Interviewer: The target is a siphovirus Gp157 family protein from Commensalibacter: MAMHDTDIDSFLKEKHNDLIKPIFNEYVQIMKREDMPDDHRLAESVYTLNRFVGAIKSFTELAKLKLTENMQKDGVLSYKTKDLTVSLVSPVPSCIISDPDIISRQHPELMSPPKPDKTEIAKRLRKGEEINGAYLNNGGPPILRITPVSKNTNPYAGENSHEQ

The starting design is a 71-residue minibinder: MSTAKLMKLMETLMKMTLEEVEAAYERLLKTGIFEHDGFTLEITDDVSEEMALAVKLLVKSMVEYKREQAS

Predicted starting complex, target first:
């Protein structure tokens, strides 16, 4: 089956160049830095590699949208490759609640039981209040967090290296 | 599949020649196994599709990078 082969190839090449290649080149430059302590290079590498994986997720989602669009344009609901069945399926209609107060009055049997407000309970416990049935744990093991440094933009002092 | 394995993959790829990466890429596509100099990485059924794609794109991107450096 010809699924717009030229159009798909061009799309994949464009998104690879836009989403994947720049982050890969960034990672290569980090690995080539000789003036950076090993710990700093490791942190930069972890951050950039996580961005690379995220870009792959974005690429996959865009590819799925493109495939859906092409199948819809061709009027194709289903096809098979050697290893895959590909199909567009109609979602099951979902319930939309337009007025929960009307439901509460007319159908109290359809209301779920109340449950503890964990966020508010936690706030009170942190302030020292004792609430029977709840407690604060010890927080668990440390979590590693790596975030970009906030930029302070100075029009006269900024330098920006984009060499590839 | 862990971030540490992906980082080791990149370290290994940086040391390889263009010809070695090209051959490793072809073998990875056929077998799901990357191997070089004692380092082995498998993209089997136990690896998510996203991570398997990440491995393939890392190796492919290194092929393209080394080709550009050779020009």
């Amino acid at each position: 089956m010809a699924m717009h082969d030229t159009d798909i190839d061009s799309f994949l090449k464009e998104k690879h160049n836009d989403l994947i290649k720049p982050i890969f080149n960034e990672y290569v430059q980090i690995m080539k830095r000789e003036d950076m302590p090993d710990d700093h290079r490791l942190a930069e590498s972890v951050y950039t590699l996580n961005r690379f994986v995220g870009a792959i997720k974005s690429f996959t989602e865009l590819a799925k949208l493109k495939l859906t669009e092409n199948m819809q344009k061709d009027g194709v609901l289903s096809y098979k490759t050697k290893d895959l069945t590909v199909s567009l399926v109609s979602p099951v209609p979902s319930c939309i609640i337009s007025d929960p107060d009307i439901i509460s009055r007319q159908h109290p049997e359809l209301m779920s039981p109340p449950k503890p407000d964990k966020t508010e309970i936690a706030k009170r416990l942190r302030k020292g209040e004792e609430i029977n049935g709840a407690y604060l744990n010890n927080g668990g093991p440390p979590i590693l967090r790596i975030t970009p440094v906030s930029k302070n933009t100075n029009p006269y002092a900024g330098e920006n290296s984009h060499e590839q | 599949m862990s971030t540490a394995k992906l980082m080791k993959l990149m370290e290994t790829l940086m040391k390889m020649t263009l010809e070695e990466v090209e051959a490793a890429y072809e073998r990875l596509l056929k077998t799901g196994i990357f191997e070089h100099d004692g380092f082995t990485l498998e993209i089997t059924d136990d690896v998510s599709e996203e991570m398997a794609l990440a491995v393939k794109l890392l190796v492919k991107s290194m092929v393209e990078y080394k080709r550009e450096q050779a020009s």

Where do they meet?

Designer: Binder helices 1 and 3 cover a helical, largely hydrophobic target surface that includes F24, V28, M31, L49, F52 and I56, with lysines K21, K32 and K57 alongside. Every structure and outcome here is predicted, and none is measured. Each variant is compared with the working design and replaces it only by ranking higher.

Interviewer: Is binding preserved, improved or reduced following H36→F in the binder?

Designer: Preserved, by prediction. Neither histidine nor phenylalanine makes lasting contact with the target from this position in strand 1, so H36 stays.

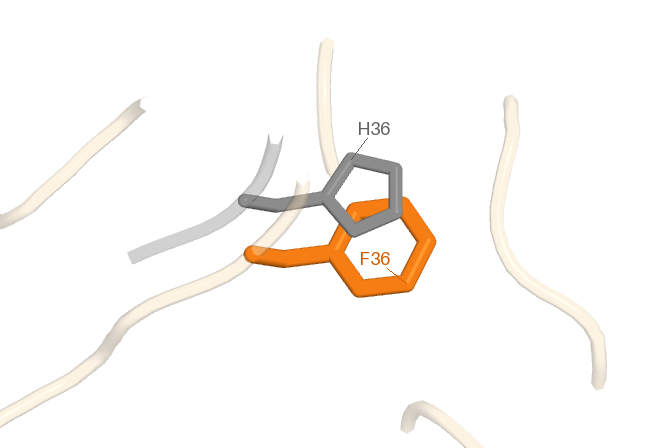
H36→F, with the old side chain gray and the new one orange; target residues, otherwise blue, are too distant to draw. In every panel, a dashed line is a polar contact in that particular model; a bond that most other predictions lack is treated as absent in the text.

Interviewer: How would D45→P change the interaction?

Designer: It is predicted to strengthen it, so P45 enters the working design. The contacts don't explain why: neither loop residue engages the target, and binder M14 loses touch with target K32. Proline may stiffen the loop.

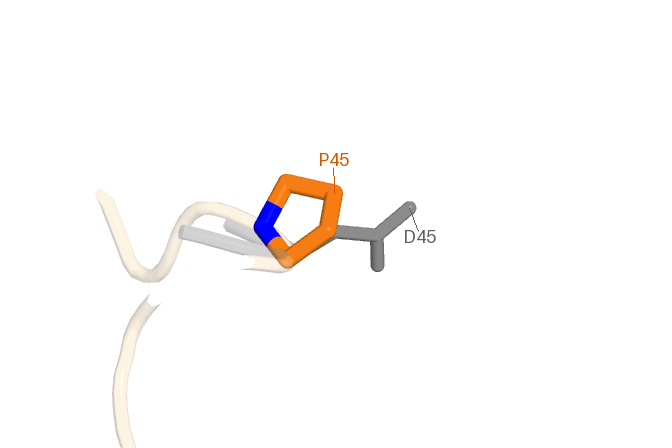
D45→P, with no target residue near enough to draw.

Interviewer: Is L57→R a neutral change?

Designer: No, it's computed to be beneficial, and R57 is carried forward. In helix 3, leucine touches target I56. Arginine also reaches target I20 and F59 and hydrogen-bonds to H16, as binder E64 now does too. Its long stem and polar tip plausibly suit this mixed patch.

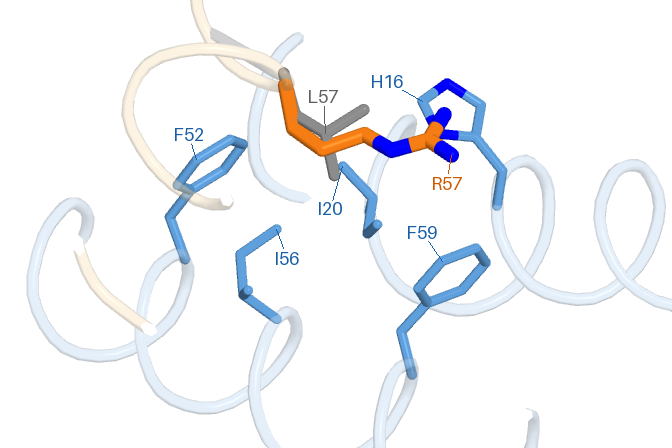
L57→R beside target H16, I20, I56 and F59.

Interviewer: Would M7→F + A54→F make it bind any differently?

Designer: Yes, far more weakly in the prediction, with no reliable placement on the target. M7 in helix 1 rests against target L42 and V46, while A54 in helix 3 grazes target F52, V53 and I56. Either ring could crowd the interface.

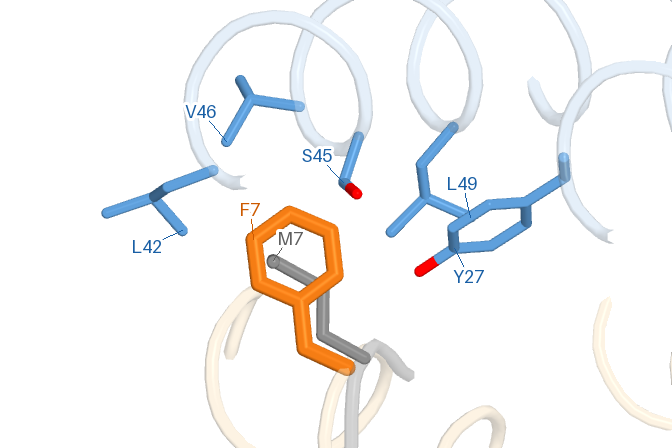
M7→F overlaid on the earlier pose, near target L42, V46 and L49.

Interviewer: What's the verdict on S61→N?

Designer: Unfavorable: much weaker predicted binding, with an uncertain bound arrangement. This helix 3 serine lies against target F24. The larger asparagine may not fit with its present neighbors, including binder R57 one turn away.

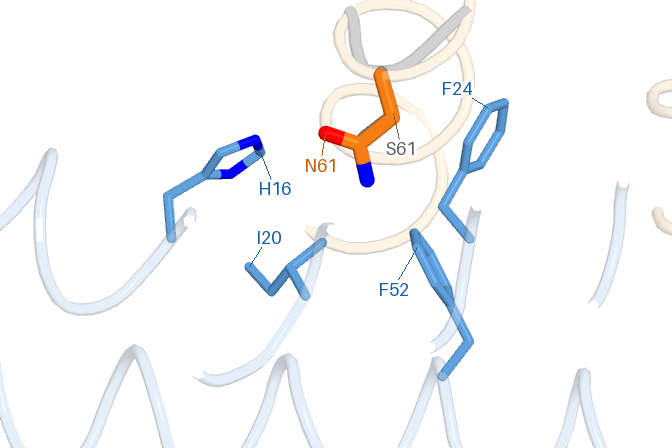
S61→N overlaid on the earlier pose, near target H16, I20 and F24.

Interviewer: Does T3→D + M14→I weaken the interaction?

Designer: Yes, the modelled interaction weakens greatly, leaving no trustworthy complex. In helix 1, T3 touches target L49, and M14 meets target V28 and M31. A charge beside leucine or a branched replacement for flexible methionine could be responsible.

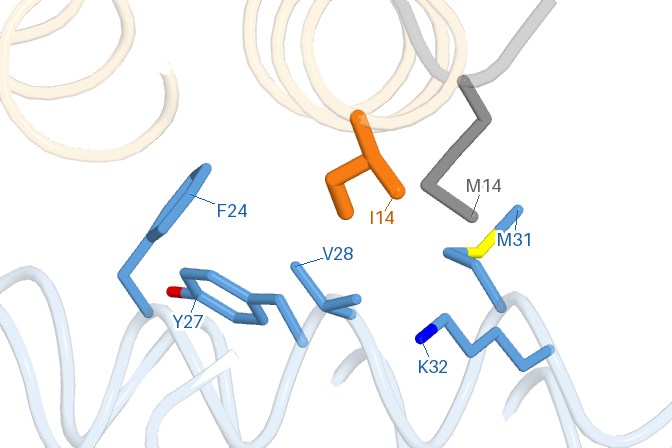
M14→I beside target V28, M31 and K32.

Interviewer: Is binding preserved, improved or reduced following R57→K?

Designer: Sharply reduced, by prediction, and the binder's position becomes unclear. Lysine keeps the charge but lacks arginine's broad, flat hydrogen-bonding group. Positive charge alone seems insufficient beside target H16, I20, I56 and F59.

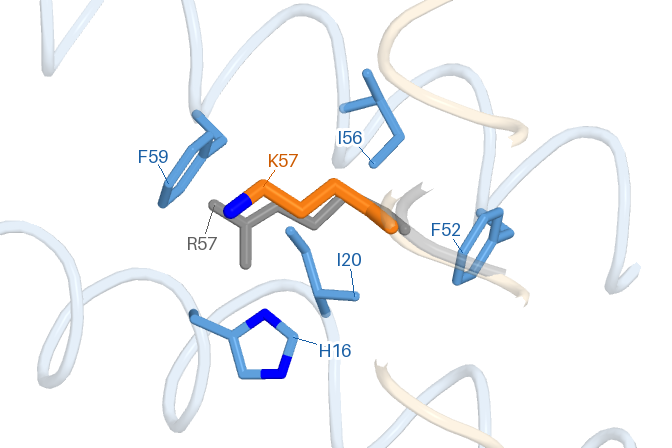
R57→K overlaid on the earlier pose, near target H16, I20, I56 and F59.

Interviewer: How would A54→K change the interaction?

Designer: It is expected to weaken it severely, with no dependable binding geometry. Alanine only brushes target F52, V53 and I56. Lysine probably brings too much bulk and an unpaired charge into that hydrophobic space.

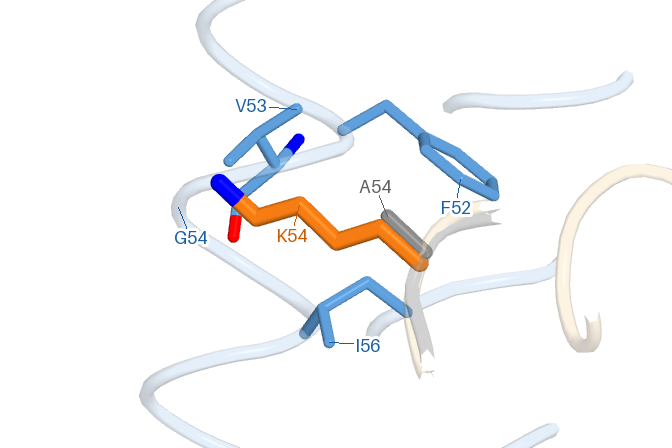
A54→K overlaid on the earlier pose, near target F52, V53 and I56.

Interviewer: Is T3→M + L58→V neutral?

Designer: No, it's predicted to be very detrimental, leaving the complex unresolved. T3 meets target L49, and L58 in helix 3 sits against target F24 and F52. Valine may fall short of those rings, though methionine could also be at fault.

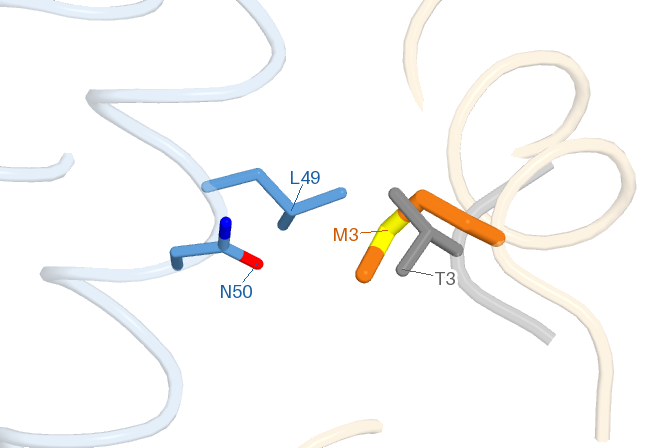
T3→M overlaid on the earlier pose, near target L49 and N50.

Interviewer: Would E68→F bind any differently from the working design?

Designer: Yes, far more weakly as modelled, with no convincing fit. E68 in helix 3 forms a salt bridge with target K21. Phenylalanine cannot pair charges that way, which likely contributes.

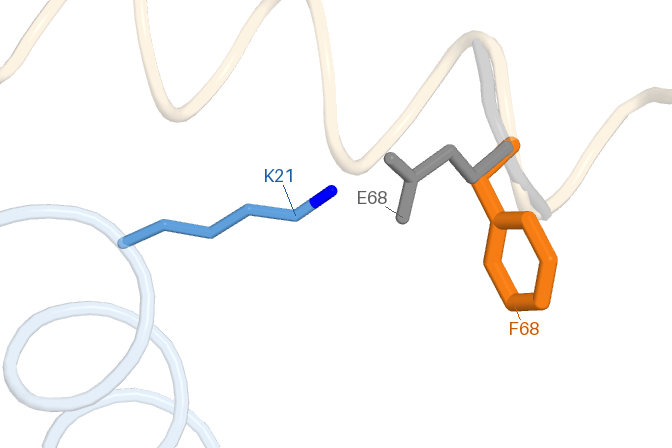
E68→F overlaid on the earlier pose, near target K21.

Interviewer: What's the verdict on M7→I?

Designer: Unfavorable: far weaker computed binding, and no settled placement. Isoleucine is still hydrophobic, but it is shorter and branches near the backbone. Reaching target L42 and V46 may take methionine's length and flexibility.

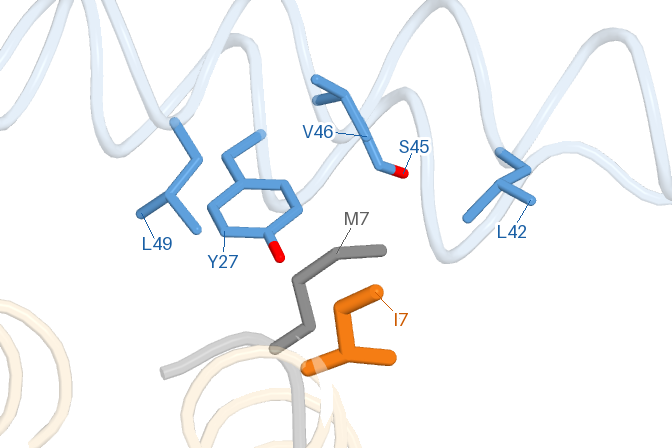
M7→I overlaid on the earlier pose, near target L42 and V46.

Interviewer: Does L53→M weaken the interaction?

Designer: No, the predicted interaction is essentially unaffected. Both side chains reach target I56 from helix 3 and apparently offer similar hydrophobic cover. L53 stays.

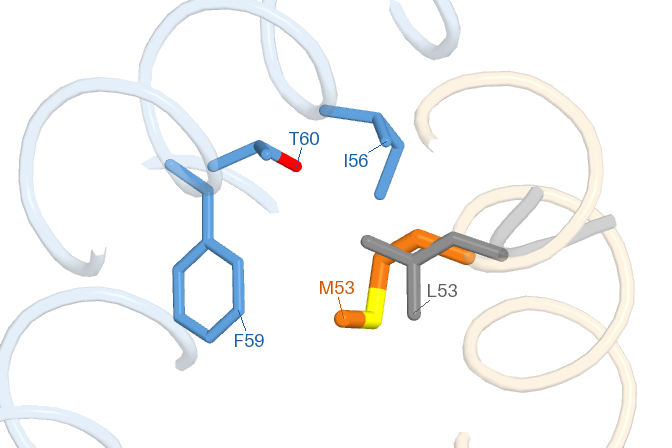
L53→M beside target I56, F59 and T60.

Interviewer: Is binding preserved, improved or reduced following L58→I + E68→Y?

Designer: Greatly reduced in the prediction, with no credible bound structure. Isoleucine changes the shape facing target F24 and F52, while tyrosine removes the charge paired with target K21. Their effects can't be separated here.

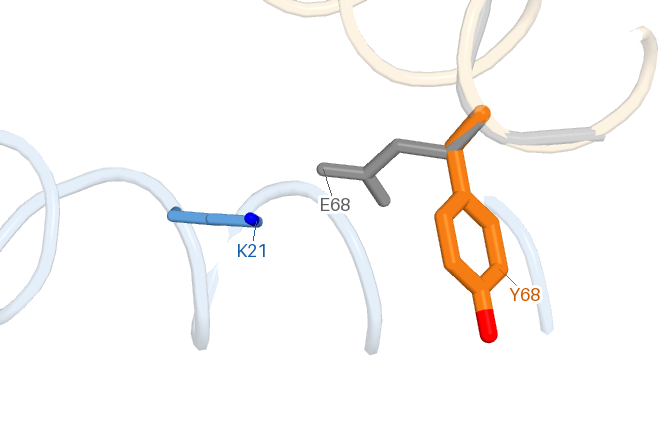
E68→Y overlaid on the earlier pose, near target K21.

Interviewer: How would E64→K change the interaction?

Designer: It is predicted to weaken it drastically, leaving the binder's placement in doubt. E64 in helix 3 hydrogen-bonds to target H16. Reversing the charge may disrupt that bond and repel target K21.

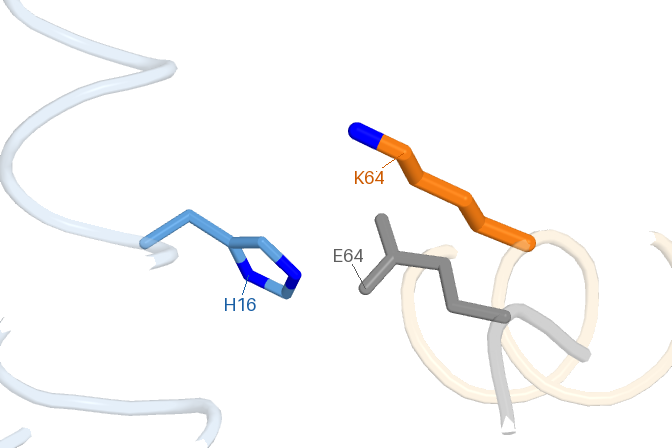
E64→K beside target H16.

Interviewer: Is R57→L + S61→N neutral?

Designer: No, it's computed to be beneficial, and both swaps join the working design. N61 keeps serine's contact with target F24 and hydrogen-bonds to target H16, as arginine did. L57 lies against target H16, I20 and I56. Binder E64 trades its bond to H16 for a salt bridge with target K21, while binder M10 and Y65 lose contact with target V28 and F24, respectively.

Asparagine fares badly with R57, yet this variant outranks the earlier working design with P45, L57 and S61, which differs only at 61. So N61 appears to help alongside leucine, perhaps because arginine would compete with it for the space around H16.

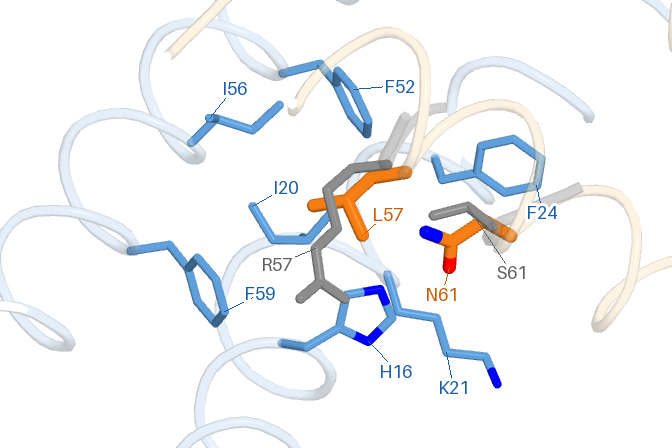
R57→L + S61→N beside target H16, I20, K21, F24 and I56.

Interviewer: Would E50→D make it bind any differently?

Designer: No, essentially no differently, by prediction. Both acids touch target K57 from helix 3. Aspartate adds a hydrogen bond to target T60 without evident benefit, so E50 stays.

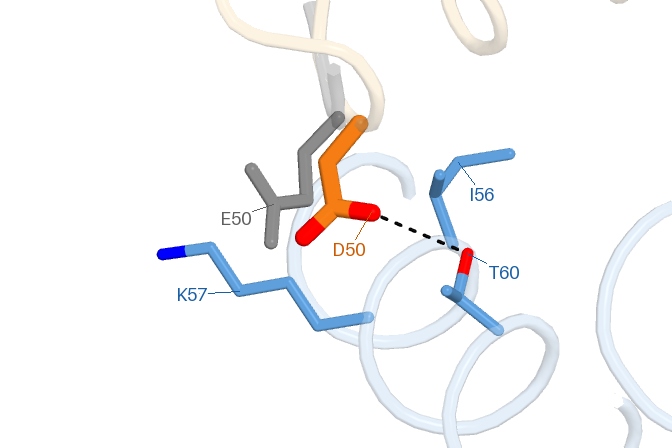
E50→D beside target I56, K57 and T60.

Interviewer: What's the verdict on D37→G?

Designer: Indifferent: no real change in expected binding. This loop position has no persistent target contact with either residue, and D37 stays.

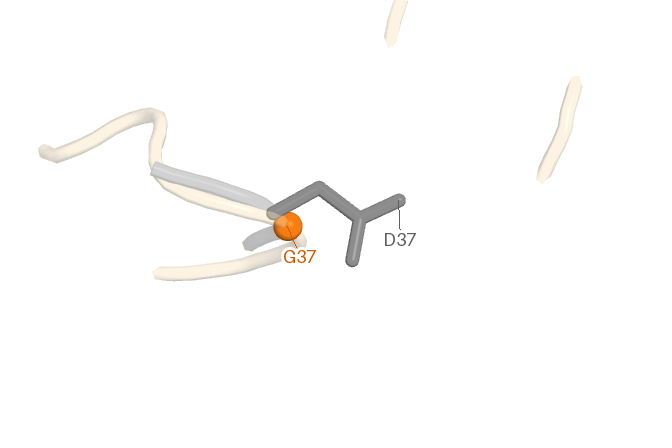
D37→G, with no target residue near enough to draw.

Interviewer: Does N61→E + E64→Y weaken the interaction?

Designer: Yes, it weakens the modelled interaction. E61 still hydrogen-bonds to target H16 and touches F24, and it takes over the salt bridge to target K21, which Y64 only skims. Binder T3 gains a hydrogen bond to target N50, but binder M14 and L57 lose contact with target K32 and H16, respectively. The gains apparently don't cover the losses, and neither swap can be blamed alone.

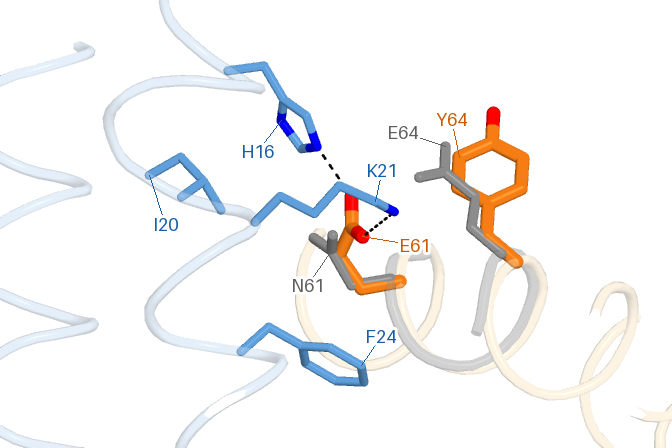
N61→E + E64→Y beside target H16, I20, K21 and F24.

Interviewer: Which design ranks highest overall?

Designer: The one carrying D45→P + S61→N, with leucine at 57 as in the start. It ranks far above the starting design, with a confidently predicted interface: MSTAKLMKLMETLMKMTLEEVEAAYERLLKTGIFEHDGFTLEITPDVSEEMALAVKLLVKNMVEYKREQAS

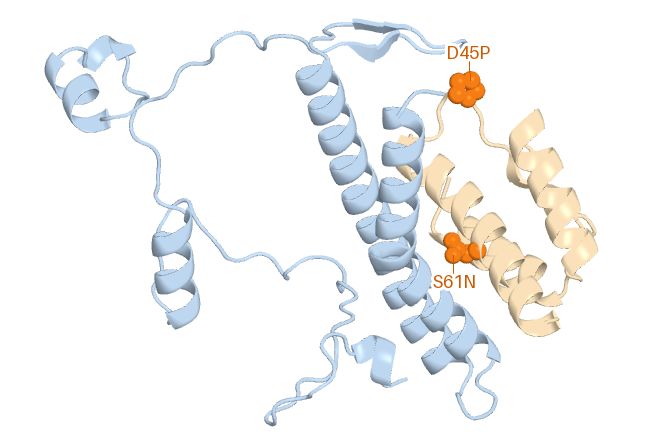
The final complex, with the target pale blue, the binder pale orange, and the changed side chains P45 and N61 as orange spheres.

Interviewer: What does this target want from a binder?

Designer: The predictions favor two helices with closely fitted hydrophobic side chains. On helix 1, T3 and L6 cover target L49, and flexible methionines at 7, 10 and 14 span target L42, V46, F24, Y27, V28 and M31. On helix 3, they favor leucine or methionine at 53 against target I56, a small residue at 54, and L58 and M62 against target F24.

Polar partners matter too. Target H16 is best served by binder N61 together with L57, ahead of R57 with S61. Binder glutamates 64 and 68 pair with target K21, and binder Y65 hydrogen-bonds to target K32. Away from the interface, proline is favored at binder position 45.

In the binder, the predictions argue against lysine at 54, 57 or 64, isoleucine at 7, an aromatic ring in place of E68, and R57 combined with N61. Even conservative swaps can be costly, and neighboring positions are best judged together.